The target is a YDG/SRA domain-containing protein from Sphingobacteriaceae.

Target sequence: MTKPIIFGEIKGIPEGYQFEDRRIMMKDSFRRNWAGGIDGTGKTGVAAIVLLGGYADDEDLGDTIIYTGAGGNEGDSKKQTKDQDWNNRGNAGLLKSMDEGLPVRVIRGAKHKTPFSPKQGYKYAGLYSVIDAWQEVGKSGFKICRYKLEYTGINPHRKTTEEIELDYSTKEKKEPKASF

Starting binder: MSDDEVTDEYLERRRKKNRKKYIKQMLKQFQKMFEKLFKELDEAKGNPEKRKEVLKALRTLRKFYKKFQKYMKEHR

Backbone model:
Amino acid sequence: MTKPIIFGEIKGIPEGYQFEDRRIMMKDSFRRNWAGGIDGTGKTGVAAIVLLGGYADDEDLGDTIIYTGAGGNEGDSKKQTKDQDWNNRGNAGLLKSMDEGLPVRVIRGAKHKTPFSPKQGYKYAGLYSVIDAWQEVGKSGFKICRYKLEYTGINPHRKTTEEIELDYSTKEKKEPKASF
Amino acid sequence: MSDDEVTDEYLERRRKKNRKKYIKQMLKQFQKMFEKLFKELDEAKGNPEKRKEVLKALRTLRKFYKKFQKYMKEHR
Repeated sequence: MTKPIIFGEIKGIPEGYQFEDRRIMMKDSFRRNWAGGIDGTGKTGVAAIVLLGGYADDEDLGDTIIYTGAGGNEGDSKKQTKDQDWNNRGNAGLLKSMDEGLPVRVIRGAKHKTPFSPKQGYKYAGLYSVIDAWQEVGKSGFKICRYKLEYTGINPHRKTTEEIELDYSTKEKKEPKASF
Repeated sequence: MSDDEVTDEYLERRRKKNRKKYIKQMLKQFQKMFEKLFKELDEAKGNPEKRKEVLKALRTLRKFYKKFQKYMKEHR
């Protein structure tokens, strides 16, 4: 008996929820596949992605994310050595999610350094939709698959991008310098 | 068959179809959430602290809606 993939919110895991490690994220089917940054296939669509800081071309603006697909990288994942392929399991899955309007749970890991990221572990950013996809030449000179994700959770209690950036800026301003 | 070649023409057709579906889904979600918050605001009569919370939530929801309206205008 195969447990079905779950799209949307998972009961008991609200937006902003923090996980100490990857194993805890698998609890309650929040994320079924730990090994990759993309949970899903071309057959099912993608239910969740994790921003891990492994792709130089990723752009994280908070409520809008330009996400880099999988594949084409060597060893440490940041350097592309060949073009990414639309038929890669996760890449096809993101196209399926776009086509069918399937919500994607977005998780940020601490190694993904942005004002929106947790200082440690992983944080659930809410539901996003894939609203565009295209290929272009990335920073390494190879074609990458790019996906525009837009926050669609519509949580009226969510901190705005402006509030998060202001809090982040205020924190940096108040931290004492070691030599002063 | 899931092995169909992904061409620029294919992606453009998917963008147009997705755009309509996305707009429809989002409008429905916004309508439901606005209705919920306005009902909560009405029910909070006589509770100033609760009214303050609901009004803040409405301002946040309106910010998301304004961004969505801009998207709709840009992708008509």

All structures and binding effects here were computed rather than measured, and they may be mistaken.

The first variant, Arg15Trp + Ala57Met, was predicted to weaken binding relative to the starting design, which remained the reference. In the binder's first helix, Arg15 had formed a salt bridge with target Asp132 and a hydrogen bond to the backbone of target Ala133. Tryptophan traded both for packing on target Met98, probably a poor exchange, although the second edit may have contributed.

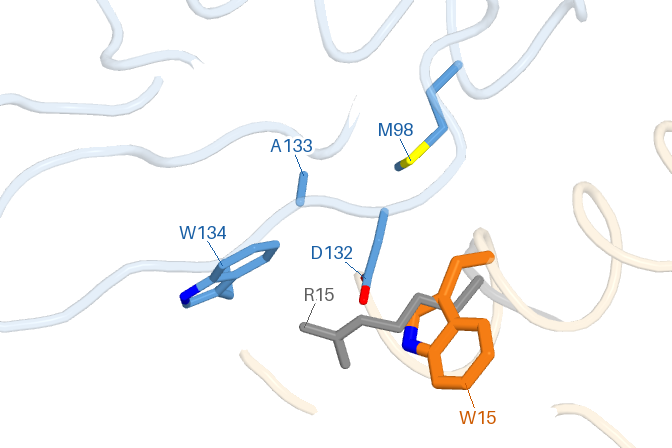
Arg15Trp near target Met98, Asp132, Ala133 and Trp134, with the old side chain gray, the new one orange and target residues blue. Only one of the repeated predictions is pictured each time, with dashes for its possible hydrogen bonds; the text follows the consensus of the predictions, so the two can differ.

Ser2Leu + Ala57Met also had a negative predicted effect. Binder position 2, in a loop, made no lasting contact either way. In the second helix, Met57 reached beyond target Pro156 to His157, while binder Leu37 lost its contact with that proline, suggesting crowding.

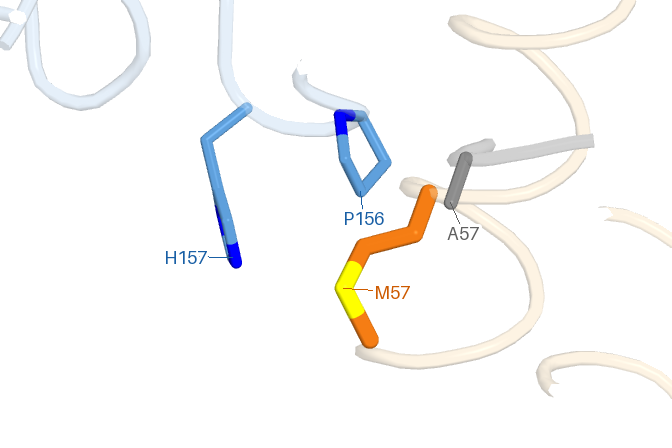
Ala57Met beside target Pro156 and His157.

With Leu11Met + Lys21Arg, the modelled interface improved, and this variant became the reference. Leu11 had touched only Trp86 on the target; flexible methionine also reached Leu95 and Ala133. Arg21 kept lysine's hydrogen bond to the target backbone at Asp99 and added one at Met98, as its branched guanidinium group allows. Either edit could account for the gain.

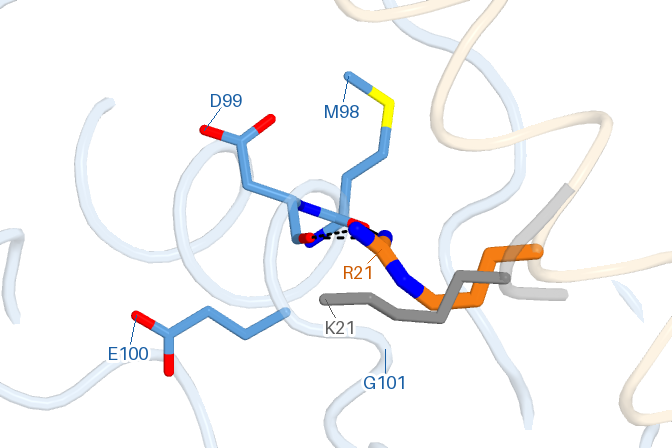
Lys21Arg with target Met98, Asp99, Glu100 and Gly101.

Phe30Met + Lys67Gln was expected to hurt badly. Methionine preserved phenylalanine's contact with target Ile154, but neutral glutamine lost both Lys67's salt bridge to target Glu150 and its hydrogen bond to target Thr64. Losing this polar anchor seemed the likelier cause.

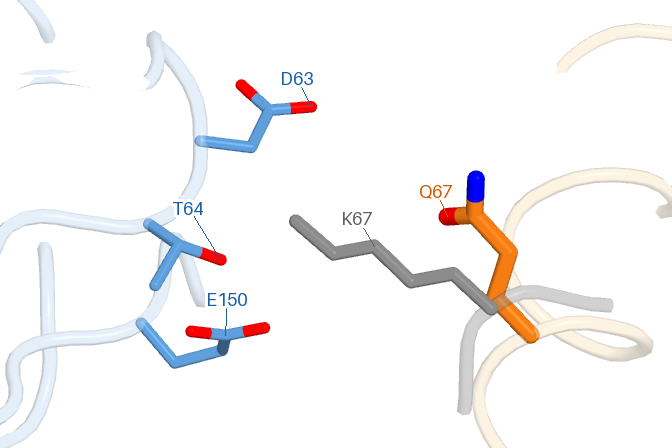
Lys67Gln near target Asp63, Thr64 and Glu150.

The predicted effect of Arg21Tyr + Tyr22Lys was strongly negative. The edits removed the arginine that bonded to the target backbone and the ring that lay against target Ile131 and Thr152. The binder could no longer be placed reliably, so its new contacts were unknown.

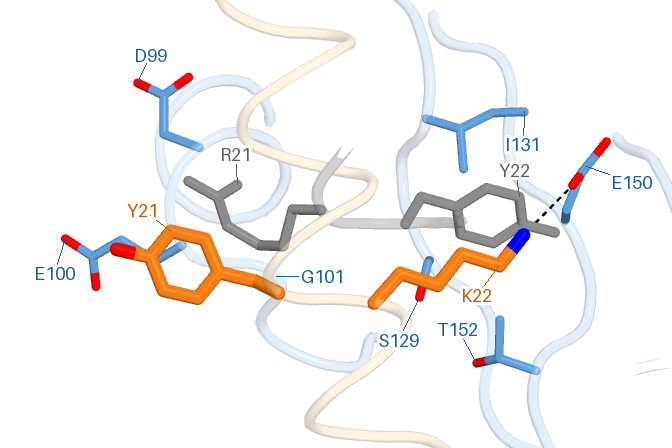
Arg21Tyr + Tyr22Lys among target residues including Asp99, Ile131 and Thr152.

Tyr22Asp + Lys67Glu was predicted to weaken binding greatly, again leaving no trustworthy arrangement of the complex. Besides removing the tyrosine's packing and the lysine's salt bridge, it put acids where target Glu150 might repel them.

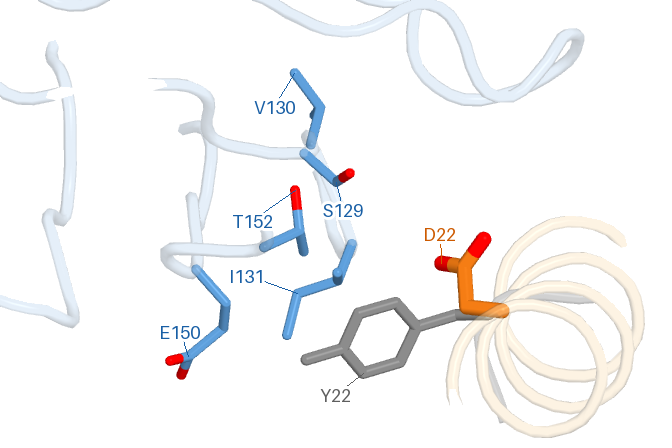
Tyr22Asp with target Ser129, Val130, Ile131, Glu150 and Thr152.

Under Arg14Lys + Tyr71Phe, the modelled interface deteriorated. Lys14 retained the salt bridge to target Asp99 but lacked arginine's packing on target Leu95, and Phe71 still rested on target Ile131. Binder Lys67, though unedited, lost both its partners, so these conservative substitutions may have acted indirectly.

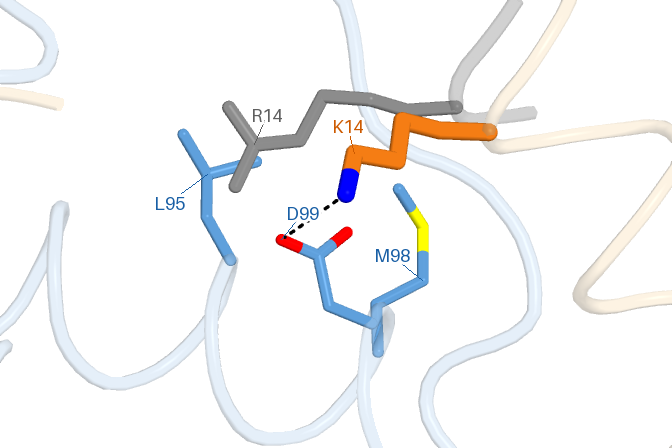
Arg14Lys beside target Leu95, Met98 and Asp99.

Tyr22Asn + Tyr71Arg had a large negative predicted effect. Both tyrosines had covered target Ile131. The small Asn22 only grazed it, and Arg71 paired with target Glu150 instead. The new salt bridge apparently could not make up for uncovering a hydrophobic side chain, and binder Met11 also lost some packing.

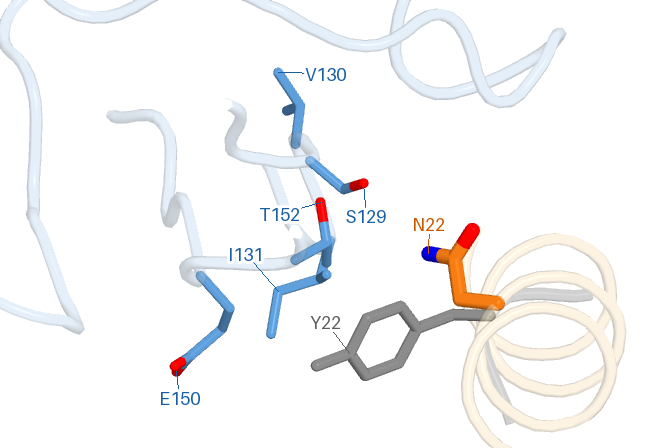
Tyr22Asn near target Ser129, Val130, Ile131, Glu150 and Thr152.

For Phe64Met + Lys67Glu, binding was predicted to weaken sharply. Binder Phe64 had lain against target Tyr151 and Arg158, whereas methionine met target Ile154. Glu67 found no stable partner, as might be expected of an acid facing target Asp63 and Glu150. Both changes were plausibly costly.

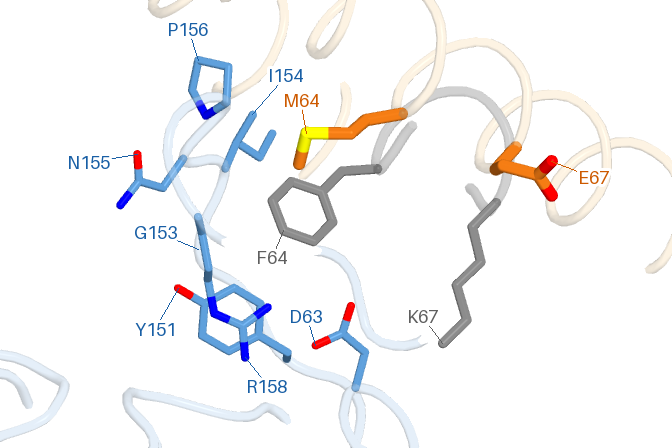
Phe64Met + Lys67Glu among target residues including Asp63, Tyr151, Ile154 and Arg158.

Arg14Val + Gln29Lys was predicted to strengthen binding, and both edits joined the reference. Valine gave up the salt bridge to target Asp99 and nestled against that residue and neighboring Met98, while binder Lys17 gained a hydrogen bond to the Asp99 backbone. Lys29 exchanged glutamine's packing on target Ile154 for a hydrogen bond to the backbone of target Thr152. Lysine's amino group suits exposed carbonyls, but neither edit's contribution was isolated.

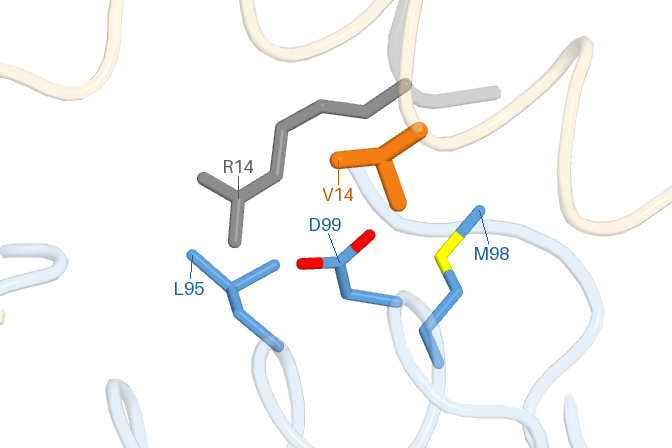
Arg14Val with target Leu95, Met98 and Asp99.

Against this new reference, Met11Leu + Phe64Lys was expected to hurt. Leu11 touched target Trp86 in place of Ala133. Lys64 gave up the ring's packing for a salt bridge with target Asp63, and binder Lys67 and Tyr71 both lost their contacts. The aromatic ring may therefore have helped seat the second helix.

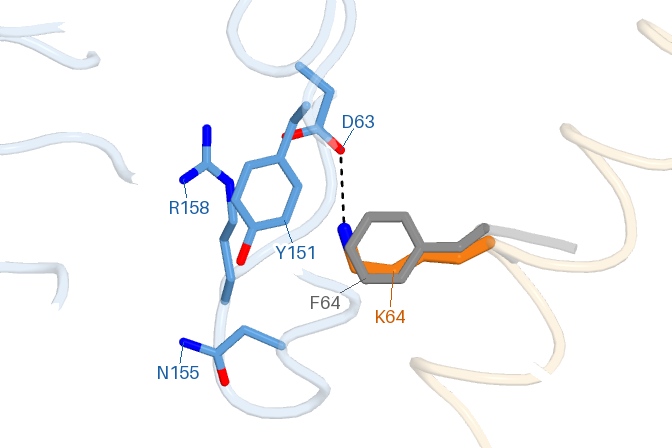
Phe64Lys near target Asp63, Tyr151, Asn155 and Arg158.

The modelled interface also deteriorated with Thr60Ile + Phe64Glu. Isoleucine met target Pro156 just as threonine had. Glu64, however, lost the packing on target Tyr151 and Arg158 and brought a negative charge close to target Asp63. Since variants with either charge here fell behind, the missing ring offered a simpler explanation than repulsion alone.

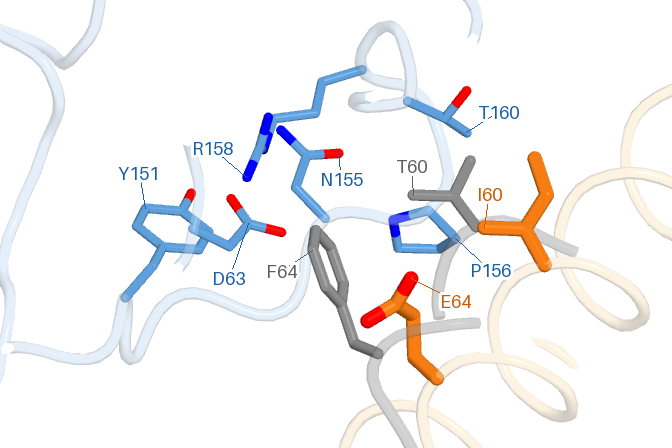
Thr60Ile + Phe64Glu among target residues including Asp63, Tyr151, Pro156 and Arg158.

Lys29Leu + Ala57Trp gave a negative predicted effect. Leucine could not hydrogen-bond to the backbone of target Thr152 and lay on target Ile154 instead. Tryptophan added contact with target His157 to alanine's contact with Pro156. As with methionine at this position, touching more of the target came with no overall benefit.

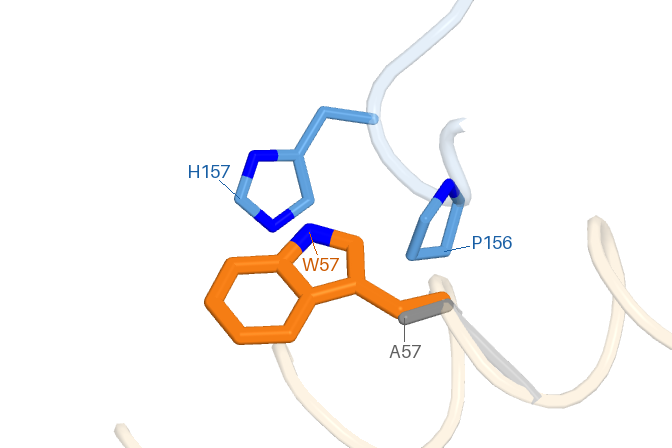
Ala57Trp beside target Pro156 and His157.

Lys17Pro + Ala57Met was expected to hurt severely. Lys17 had held target Asp99 through a salt bridge and a backbone hydrogen bond, and proline made neither. Lacking an amide hydrogen, proline may also have distorted the first helix, where binder Arg15 and Arg21 lost contacts. Met57 again reached target His157, but its earlier variants had suffered less, which pointed toward the proline.

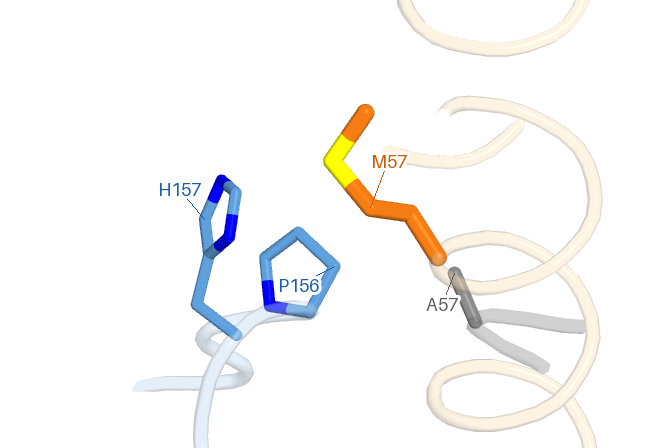
Ala57Met with target Pro156 and His157.

Lys29Asp + Phe30Tyr left predicted binding about the same, and the reference was kept. Asp29 lost the hydrogen bond to target Thr152 and settled on target Ile154, which Tyr30 touched as phenylalanine had. That hydrogen bond thus seemed dispensable, unless the tyrosine compensated in a way the contacts did not show.

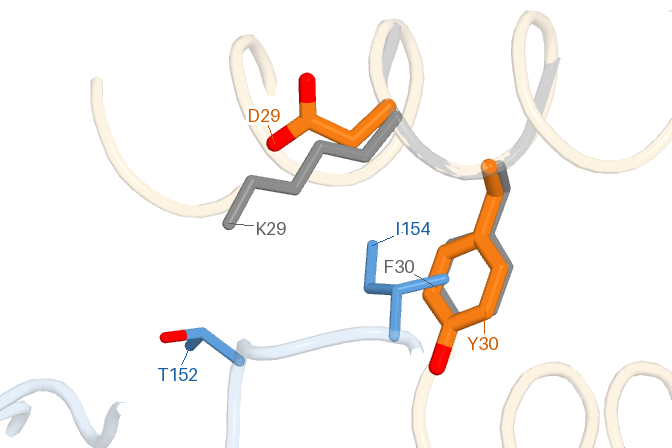
Lys29Asp + Phe30Tyr near target Thr152 and Ile154.

With Met26Lys + Lys29Ser, the modelled interface deteriorated markedly. Met26 had packed against target Thr152 and Ile154. Lysine kept the latter contact and bonded to the target backbone at Tyr151 and Gly153, but binder Phe64 lost its packing and binder Lys56 its salt bridge to target Glu163. Ser29 shifted from target Thr152 to Ile154 much as the tolerated aspartate had, so a charge placed in a largely nonpolar patch at position 26 was the likelier problem.

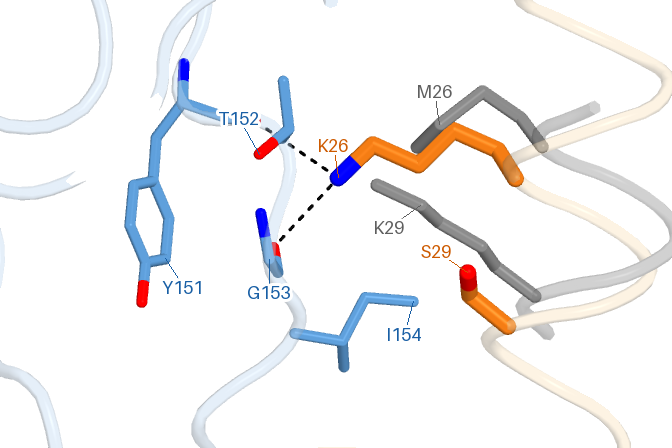
Met26Lys + Lys29Ser with target Tyr151, Thr152, Gly153 and Ile154.

The best design overall carried Leu11Met + Arg14Val + Lys21Arg + Gln29Lys. Its interface was modelled with confidence, and it was predicted to bind far better than the starting design.

Final binder: MSDDEVTDEYMERVRKKNRKRYIKQMLKKFQKMFEKLFKELDEAKGNPEKRKEVLKALRTLRKFYKKFQKYMKEHR

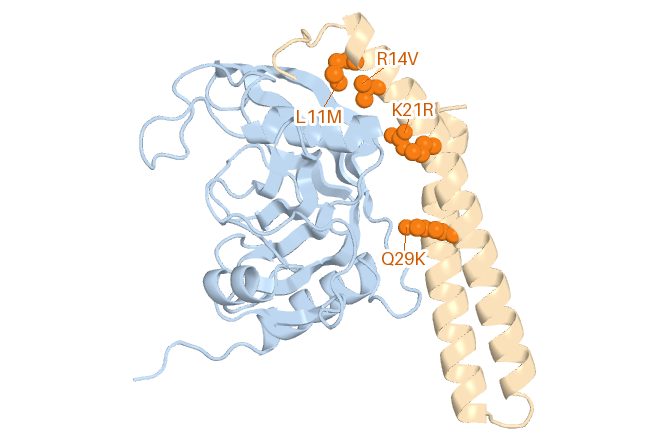
The whole final complex, with the target pale blue, the binder pale orange and side chains that differ from the start as orange spheres.

For this target, the predictions favored a first helix combining nonpolar packing with hydrogen bonds to the target backbone. Binder Met11 and Val14 covered target Leu95, Met98 and Ala133, while binder Arg15, Lys17 and Arg21 supplied long, basic side chains for target Asp132, Asp99 and the nearby backbone. Further along, the preferred binder had aromatic rings at 22 and 71 over target Ile131, methionine at 26 against target Ile154, phenylalanine at 64 against target Tyr151 and Arg158, and lysine at 67 for target Glu150. Binder position 29 appeared more permissive, and position 30 accepted tyrosine.

The predictions disfavored bulk at binder position 57, proline within the first helix, charges at 22, 26 or 64, and replacement of Lys67. Because the edits came in pairs, these preferences remain inferences, best supported at 22, 57, 64 and 67, where several variants agreed.